Q: The target is the MPN domain of UPF0758 protein NMCC_1157 from Neisseria meningitidis serogroup C.

Target sequence: VLSDPDTVADYLRFHLGQEKVEVSVALLLNRQNQLIAVRELSRGTVAENTIYIREIVKLALDEYADSLIIAHNHPGGSPEPSQEDIMFTRRLAQAMSLVDVSLLDHFIVTAQTVRSFRQLGLM

Starting nanobody: QVQLVETGGGLVQPGGSLRLSCTASGFTFNNYLDNWVRQAPGKGLEWLSLITNYGGDTSYADSVKGRFTISRDNAKNTLYLQMNSLQPDDTAVYFCARLDLAIIADLVSFSLHWGQGTQVTVSS

Structure prediction before any mutation:
């Protein structure tokens, strides 16, 4: 029986890492930094723009979020952010800032590891 | 530091119900996300459900949606899982897990705490 060491990687891998397709989620926080919602943003759709920034803006405003954290898995196993991930994250942070919502971090999840965009200097 | 203790497991017949409890102690109160997770014999961990600390937002894995209900009593610092329509493949050790979230100067930090688990056996 697993009596696991205390790591974020195990939780995120467990929640997202079972998915055989790319899944993105948002953790939404209010002004007091309380976690108020967890929402799936996308799931392996065929469109190249599977996540529209305007939909994330709408979600954040509808939930009265002051900040958000996003995460997605890489089913192929690479923990390295793609160029597309980097570009998307920067555009999302910019859009959120215009509506006074903070993008706190973006995590990439694989079966083995979790990487933070903030720790990697990519945001 | 933090301790989570699950209770309420046991032997139940197919179609039956059980209510699991998870009581937290040793915590300072902060921002967290409570979860139920199970591990069937010879299998890996399976996430089942979560509930947010503030507002009680819930989510469920497809395998249990409609049959299981997560809830929490903040006054008692206790997490619950109501399990209905149990079947033999629900047999597993059930764990509660608390994900603490700390944000200091815009840095996000996570800490994950697990209970010891409680056995649920569904058998004729």
């Amino acid at each position: 029986v697993l009596s696991d060491p205390d790591t974020v990687a195990d939780y995120l891998r467990f929640h997202l890492g079972q998915e055989k397709v790319e899944v993105s989620v948002a953790l939404l926080l209010n002004r007091q930094n309380q976690l108020i919602a967890v929402r799936e943003l996308s799931r392996g759709t065929v469109a190249e723009n599977t996540i529209y920034i305007r939909e994330i803006v709408k979600l954040a405003l509808d939930e009265y979020a002051d900040s958000l954290i996003i995460a997605h898995n890489h089913p192929g196993g690479s923990p390295e952010p793609s160029q597309e991930d980097i570009m998307f994250t920067r555009r999302l942070a910019q859009a959120m800032s215009l509506v006074d919502v903070s993008l706190l971090d973006h995590f990439i999840v694989t079966a083995q590891t979790v990487r933070s965009f903030r720790q990697l200097g990519l945001m | 530091q933090v301790q989570l203790v699950e209770t309420g497991g046991g032997l139940v017949q197919p179609g039956g119900s059980l209510r699991l409890s998870c009581t937290a102690s040793g915590f300072t109160f902060n921002n967290y996300l409570d979860n139920w997770v199970r591990q069937a014999p010879g299998k890996g961990l399976e996430w089942l459900s979560l509930i947010t600390n503030y507002g009680g937002d819930t989510s469920y894995a497809d395998s249990v949606k409609g049959r299981f209900t997560i809830s929490r009593d903040n006054a008692k610092n206790t997490l619950y899982l109501q399990m209905n329509s149990l079947q033999p493949d629900d047999t597993a050790v059930y764990f509660c897990a608390r994900l603490d979230l700390a944000i200091i100067a815009d840095l996000v930090s996570f800490s994950l705490h697990w209970g010891q688990g409680t056995q649920v056996t569904v058998s004729s």

A: All structures and changes in binding described here are predictions, not measurements.

Q: Numbering each chain sequentially, what does T52W/Y54V in the binder's CDR2 do?

A: Predicted affinity is far lower. In the parent, T52 lies against the target's L35, I36 and A37, and Y54 against its Q34 and I36. The variant cannot be placed reliably on the target. Tryptophan may be too bulky here, but the trial does not separate the two changes.

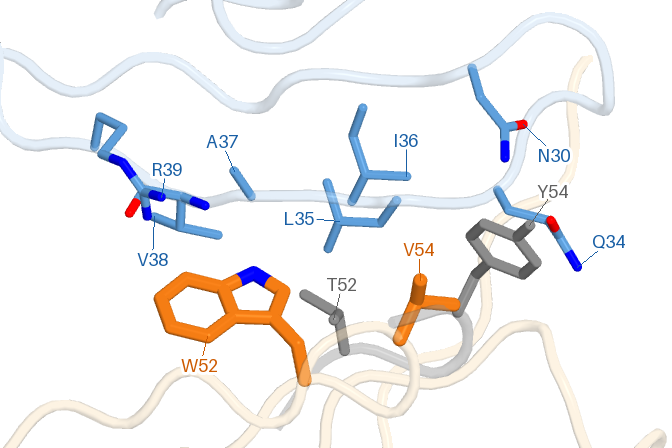
T52W/Y54V, with old side chains in gray, new ones in orange and target residues, including Q34, L35, I36 and A37, in blue. Only one of the repeated predictions is pictured each time, with dashes for its possible hydrogen bonds; a bond that most other predictions lack is treated as absent in the text.

Q: What about N31F in CDR1?

A: The predicted effect is negative. N31 hydrogen-bonds to the target's backbone at N33 and L35, whereas phenylalanine finds no lasting contact. Its ring cannot make those bonds, which probably outweighs a new contact between binder S109 and target S3.

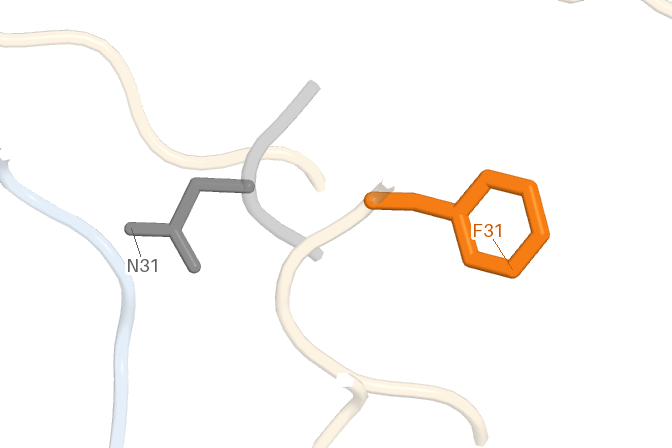
N31F, with the old binder laid onto the new pose and no target residue near enough to draw.

Q: How does T52R fare by itself?

A: It gives a much poorer predicted binder, with no dependable pose. Both large replacements for threonine have now come with this result, suggesting little room beside the target's L35, I36 and A37.

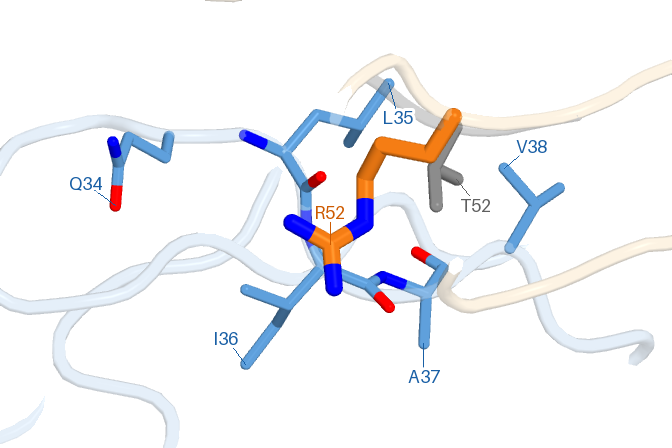
T52R, with the variant laid onto the parent's pose beside target residues Q34 to V38.

Q: And I104T in CDR3?

A: Predicted affinity is about the same. Neither side chain holds a contact with the target, and a new backbone hydrogen bond from binder A105 to target R118 brings no evident benefit. The starting design remains the parent.

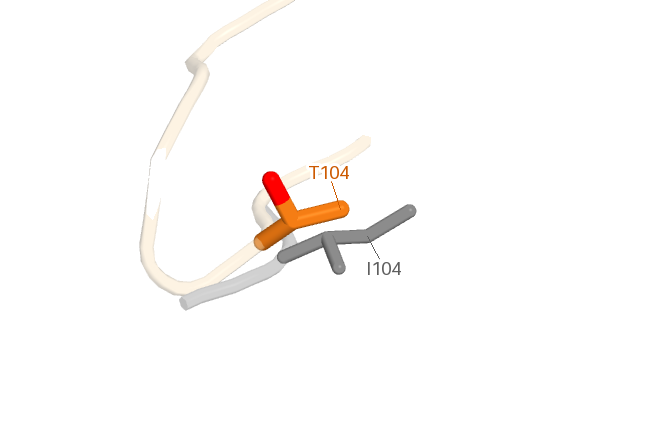
I104T, with no target residue close enough to be shown.

Q: What happens with G55R in CDR2?

A: Predicted affinity is higher, and this becomes the parent. Glycine has no steady partner, while arginine reaches target E63 to form a salt bridge, apparently worth the like charge of target R39 nearby. Shifts elsewhere may contribute: binder L101, D106 and F110 gain contacts with target L35, R118 and L27, respectively.

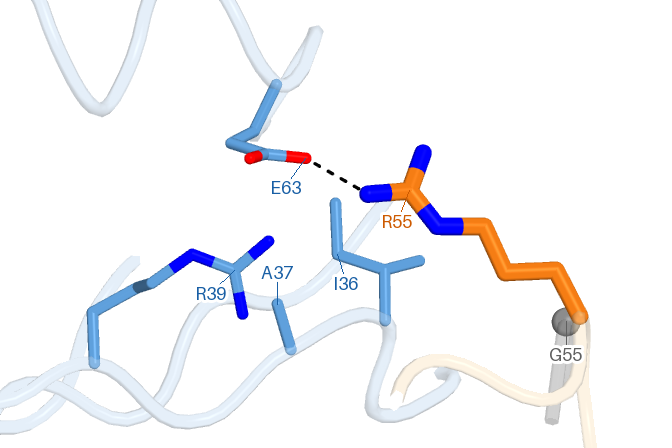
G55R with target residues I36, A37, R39 and E63.

Q: What does the nearby change D57E do?

A: Its predicted effect is negative. Both acids form a salt bridge with target R39 and sit near the like charge of target E63, but the longer glutamate gives up aspartate's contact with target A37. A close fit against that strand may matter more than keeping the charge.

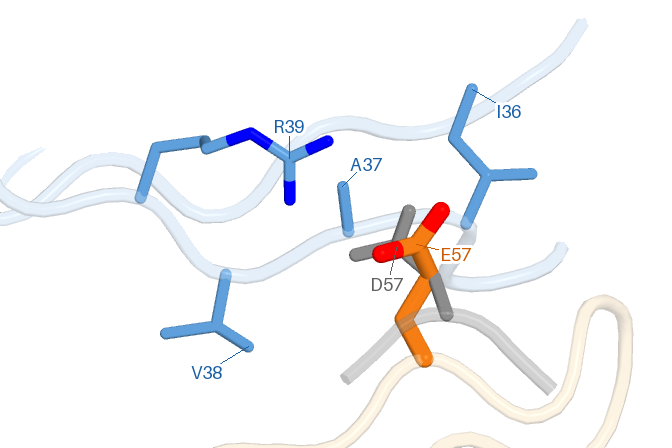
D57E beside target residues I36, A37, V38 and R39.

Q: How does I103V/S111Y in CDR3 compare with the parent?

A: It is a better predicted binder, so both changes carry forward. Valine keeps isoleucine's contacts with target N33 and L104 but not L29. S111 only grazes target T7, and tyrosine has no stable contact. Binder R55 now also rests on target I36, but the contacts do not clearly explain the gain or assign it to either change.

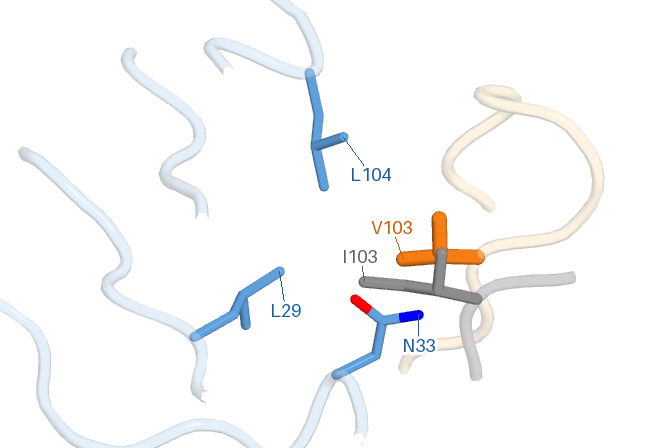
I103V with target residues L29, N33 and L104.

Q: In the same loop, what about D106R/F110V?

A: Predicted affinity is much lower. D106 makes a backbone hydrogen bond to target R118, and arginine replaces that with a close approach of two positive charges. F110 nestles among the target's V8, L12 and L27, while valine reaches only its T7 and V8. Repulsion and lost hydrophobic packing could each contribute.

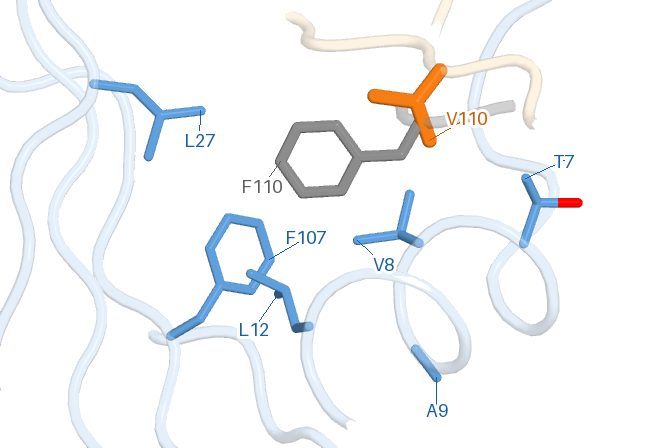
F110V among target residues including T7, V8, L12 and L27.

Q: What comes of N31T/L112I?

A: The variant is a poorer predicted binder. Threonine retains the hydrogen bond to the target's backbone at L35 but loses the one at N33. In CDR3, L112 touches target D10, Y11 and F14, whereas isoleucine touches T7 and Y11. Binder T52 also loses its bond to the backbone of target I36. Either change could be responsible.

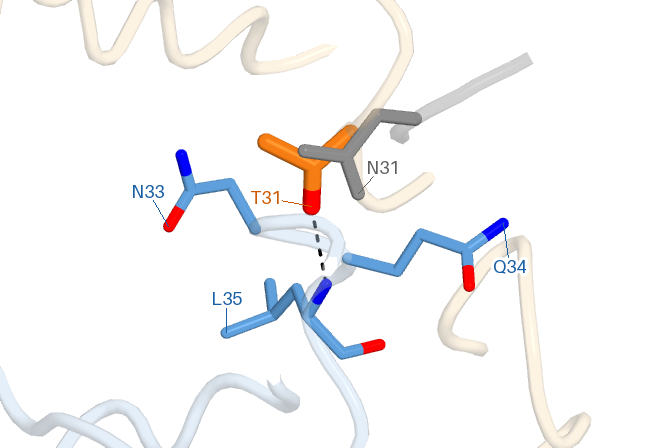
N31T beside target residues N33, Q34 and L35.

Q: And L99Y in CDR3?

A: Here predicted affinity is lower. Tyrosine meets target Y11 just as leucine does, but binder L112 loses contact with target Y11 and F14. The larger ring may disturb the neighboring packing along this helix.

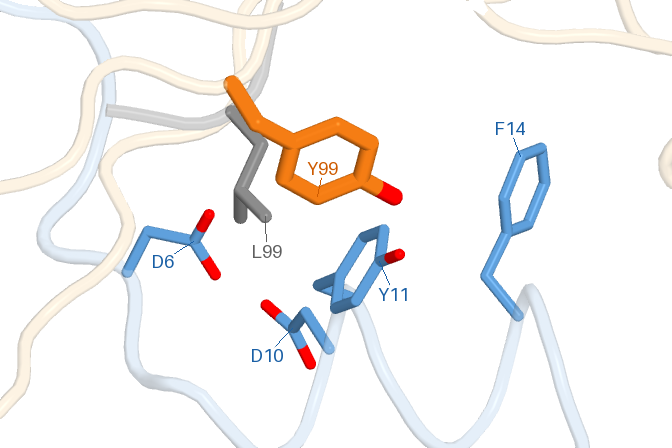
L99Y with target residues D6, D10, Y11 and F14.

Q: What is the effect of V108P, also in CDR3?

A: The predicted effect is positive, making this the new parent. Valine contacts target I69 and L104; proline keeps only I69, while binder L107 settles against target R118. Proline restricts the backbone, so it may favor a loop shape that suits this surface.

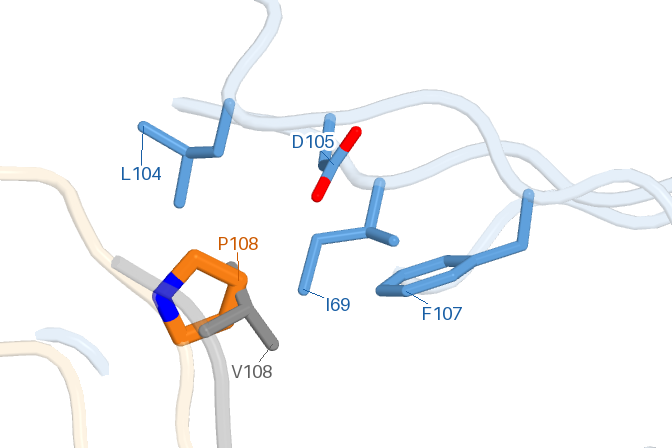
V108P with target residues I69, L104, D105 and F107.

Q: Back in CDR2, how does Y54V/T58W do?

A: Predicted affinity is lower than the parent's. Valine still touches target Q34 and I36, as tyrosine does. T58 brushes target R39, while tryptophan finds no steady partner. Binder N35 and R55 even gain hydrogen bonds, so the contacts offer no clear explanation, though valine may cover its patch less fully.

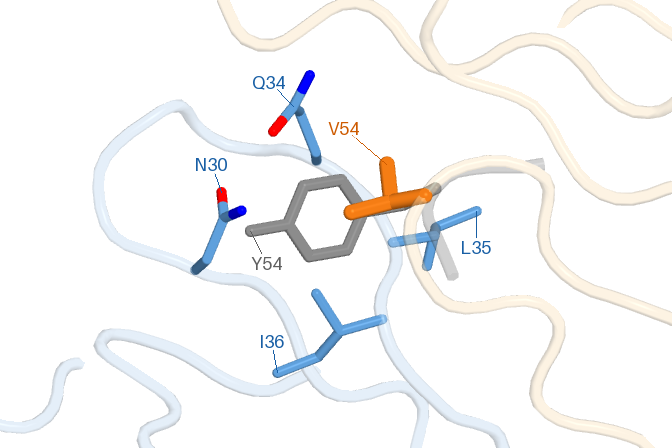
Y54V beside target residues N30, Q34, L35 and I36.

Q: What about N35I/D57S, in CDR1 and CDR2?

A: This pair makes a better predicted binder and is kept. N35 touches target F14, whereas isoleucine lies against both Y11 and F14, a plausible nonpolar match for those rings. Serine gives up the salt bridge to target R39 but preserves the contact with A37 that glutamate lost. Binder W47 also gains a hydrogen bond to the backbone of target H15. Neither change can take sole credit.

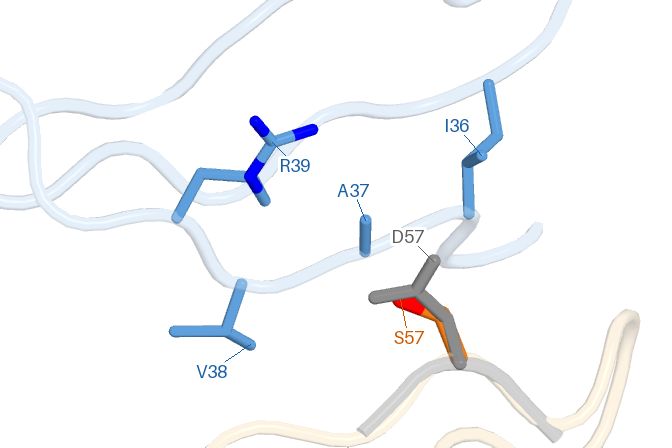
D57S with target residues I36, A37, V38 and R39.

Q: How does N31Y/L112K turn out?

A: The predicted effect is strongly negative, and no trustworthy pose emerges. In the parent, N31 bonds to the target's backbone at N33 and L35, and L112 leans on its D10. Tyrosine may forfeit those bonds as phenylalanine does, but lysine's share in the loss is unknown.

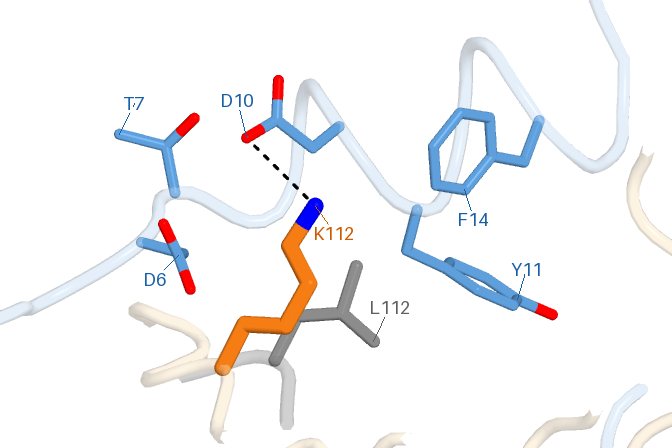
L112K with target residues including T7, D10, Y11 and F14.

Q: What does L33V in CDR1 do?

A: Predicted affinity is far lower. Leucine and valine both touch target L35, and binder Y111 gains a contact with target S3, so the contacts do not account for so large a drop. The shorter side chain, branched nearer the backbone, may support the surrounding loops less well.

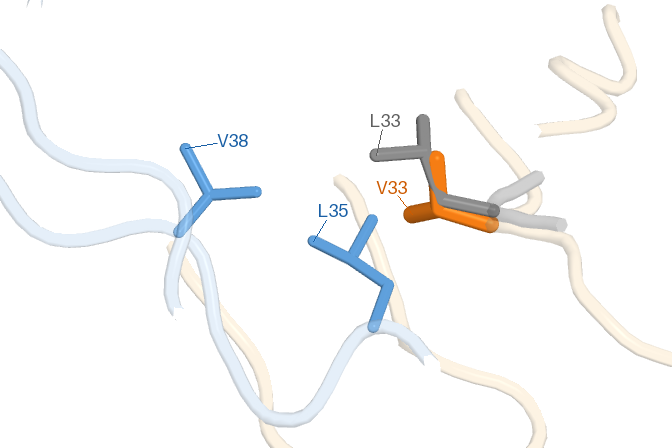
L33V with target residues L35 and V38.

Q: And F110E in CDR3?

A: It yields a much poorer predicted binder, whose position on the target is uncertain. The parent's phenylalanine sits against target V8 and L27. Burying a charge there is probably costly, consistent with the earlier hint from D106R/F110V that this site suits a large hydrophobic group.

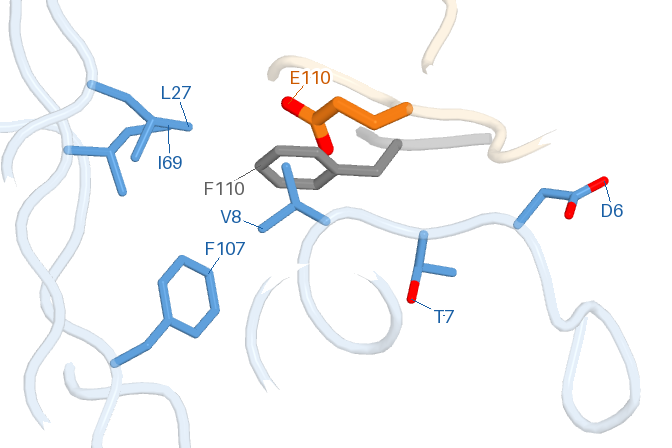
F110E among target residues including V8, L27, I69 and F107.

Q: Which design comes out best overall?

A: The one carrying N35I/G55R/D57S/I103V/V108P/S111Y. Its predicted affinity is far higher than the starting design's, and its interface is modelled with confidence.

Final sequence: QVQLVETGGGLVQPGGSLRLSCTASGFTFNNYLDIWVRQAPGKGLEWLSLITNYRGSTSYADSVKGRFTISRDNAKNTLYLQMNSLQPDDTAVYFCARLDLAVIADLPSFYLHWGQGTQVTVSS

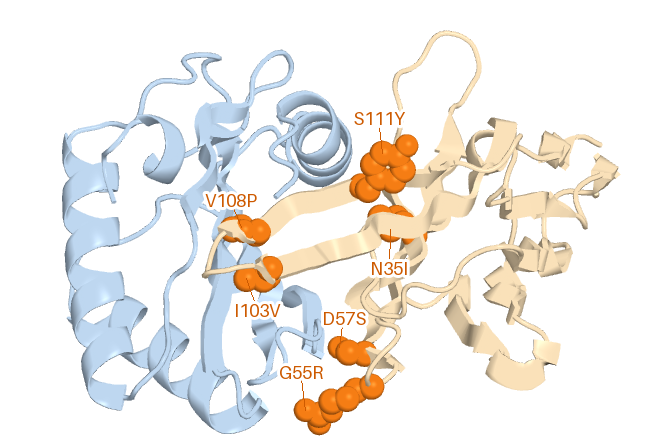
The whole final complex, with the target in pale blue, the binder in pale orange and side chains that differ from the start as orange spheres.

Q: What does this target want from a binder?

A: The predictions favor hydrophobic cover for the target's helical Y11 and F14, supplied by binder I35 and L99 and framework residues V37, L45, W47 and W114. In CDR3, they favor phenylalanine at 110 against target V8 and L27, and proline at 108 against target I69.

Along the target's stretch from N33 to V38, they favor small polar side chains that bond to its backbone, as binder N31, T52 and S59 do, with leucine kept at binder position 33. Beside these, the binder does best with arginine at 55 to reach target E63 and a short residue at 57 to fit against target A37.

On the binder, the predictions argue against bulk at 31 and 52, tyrosine at 99, valine at 33 and glutamate at 57 or 110. A positive charge beside target R118 is also suspect, though that evidence comes only from a paired change.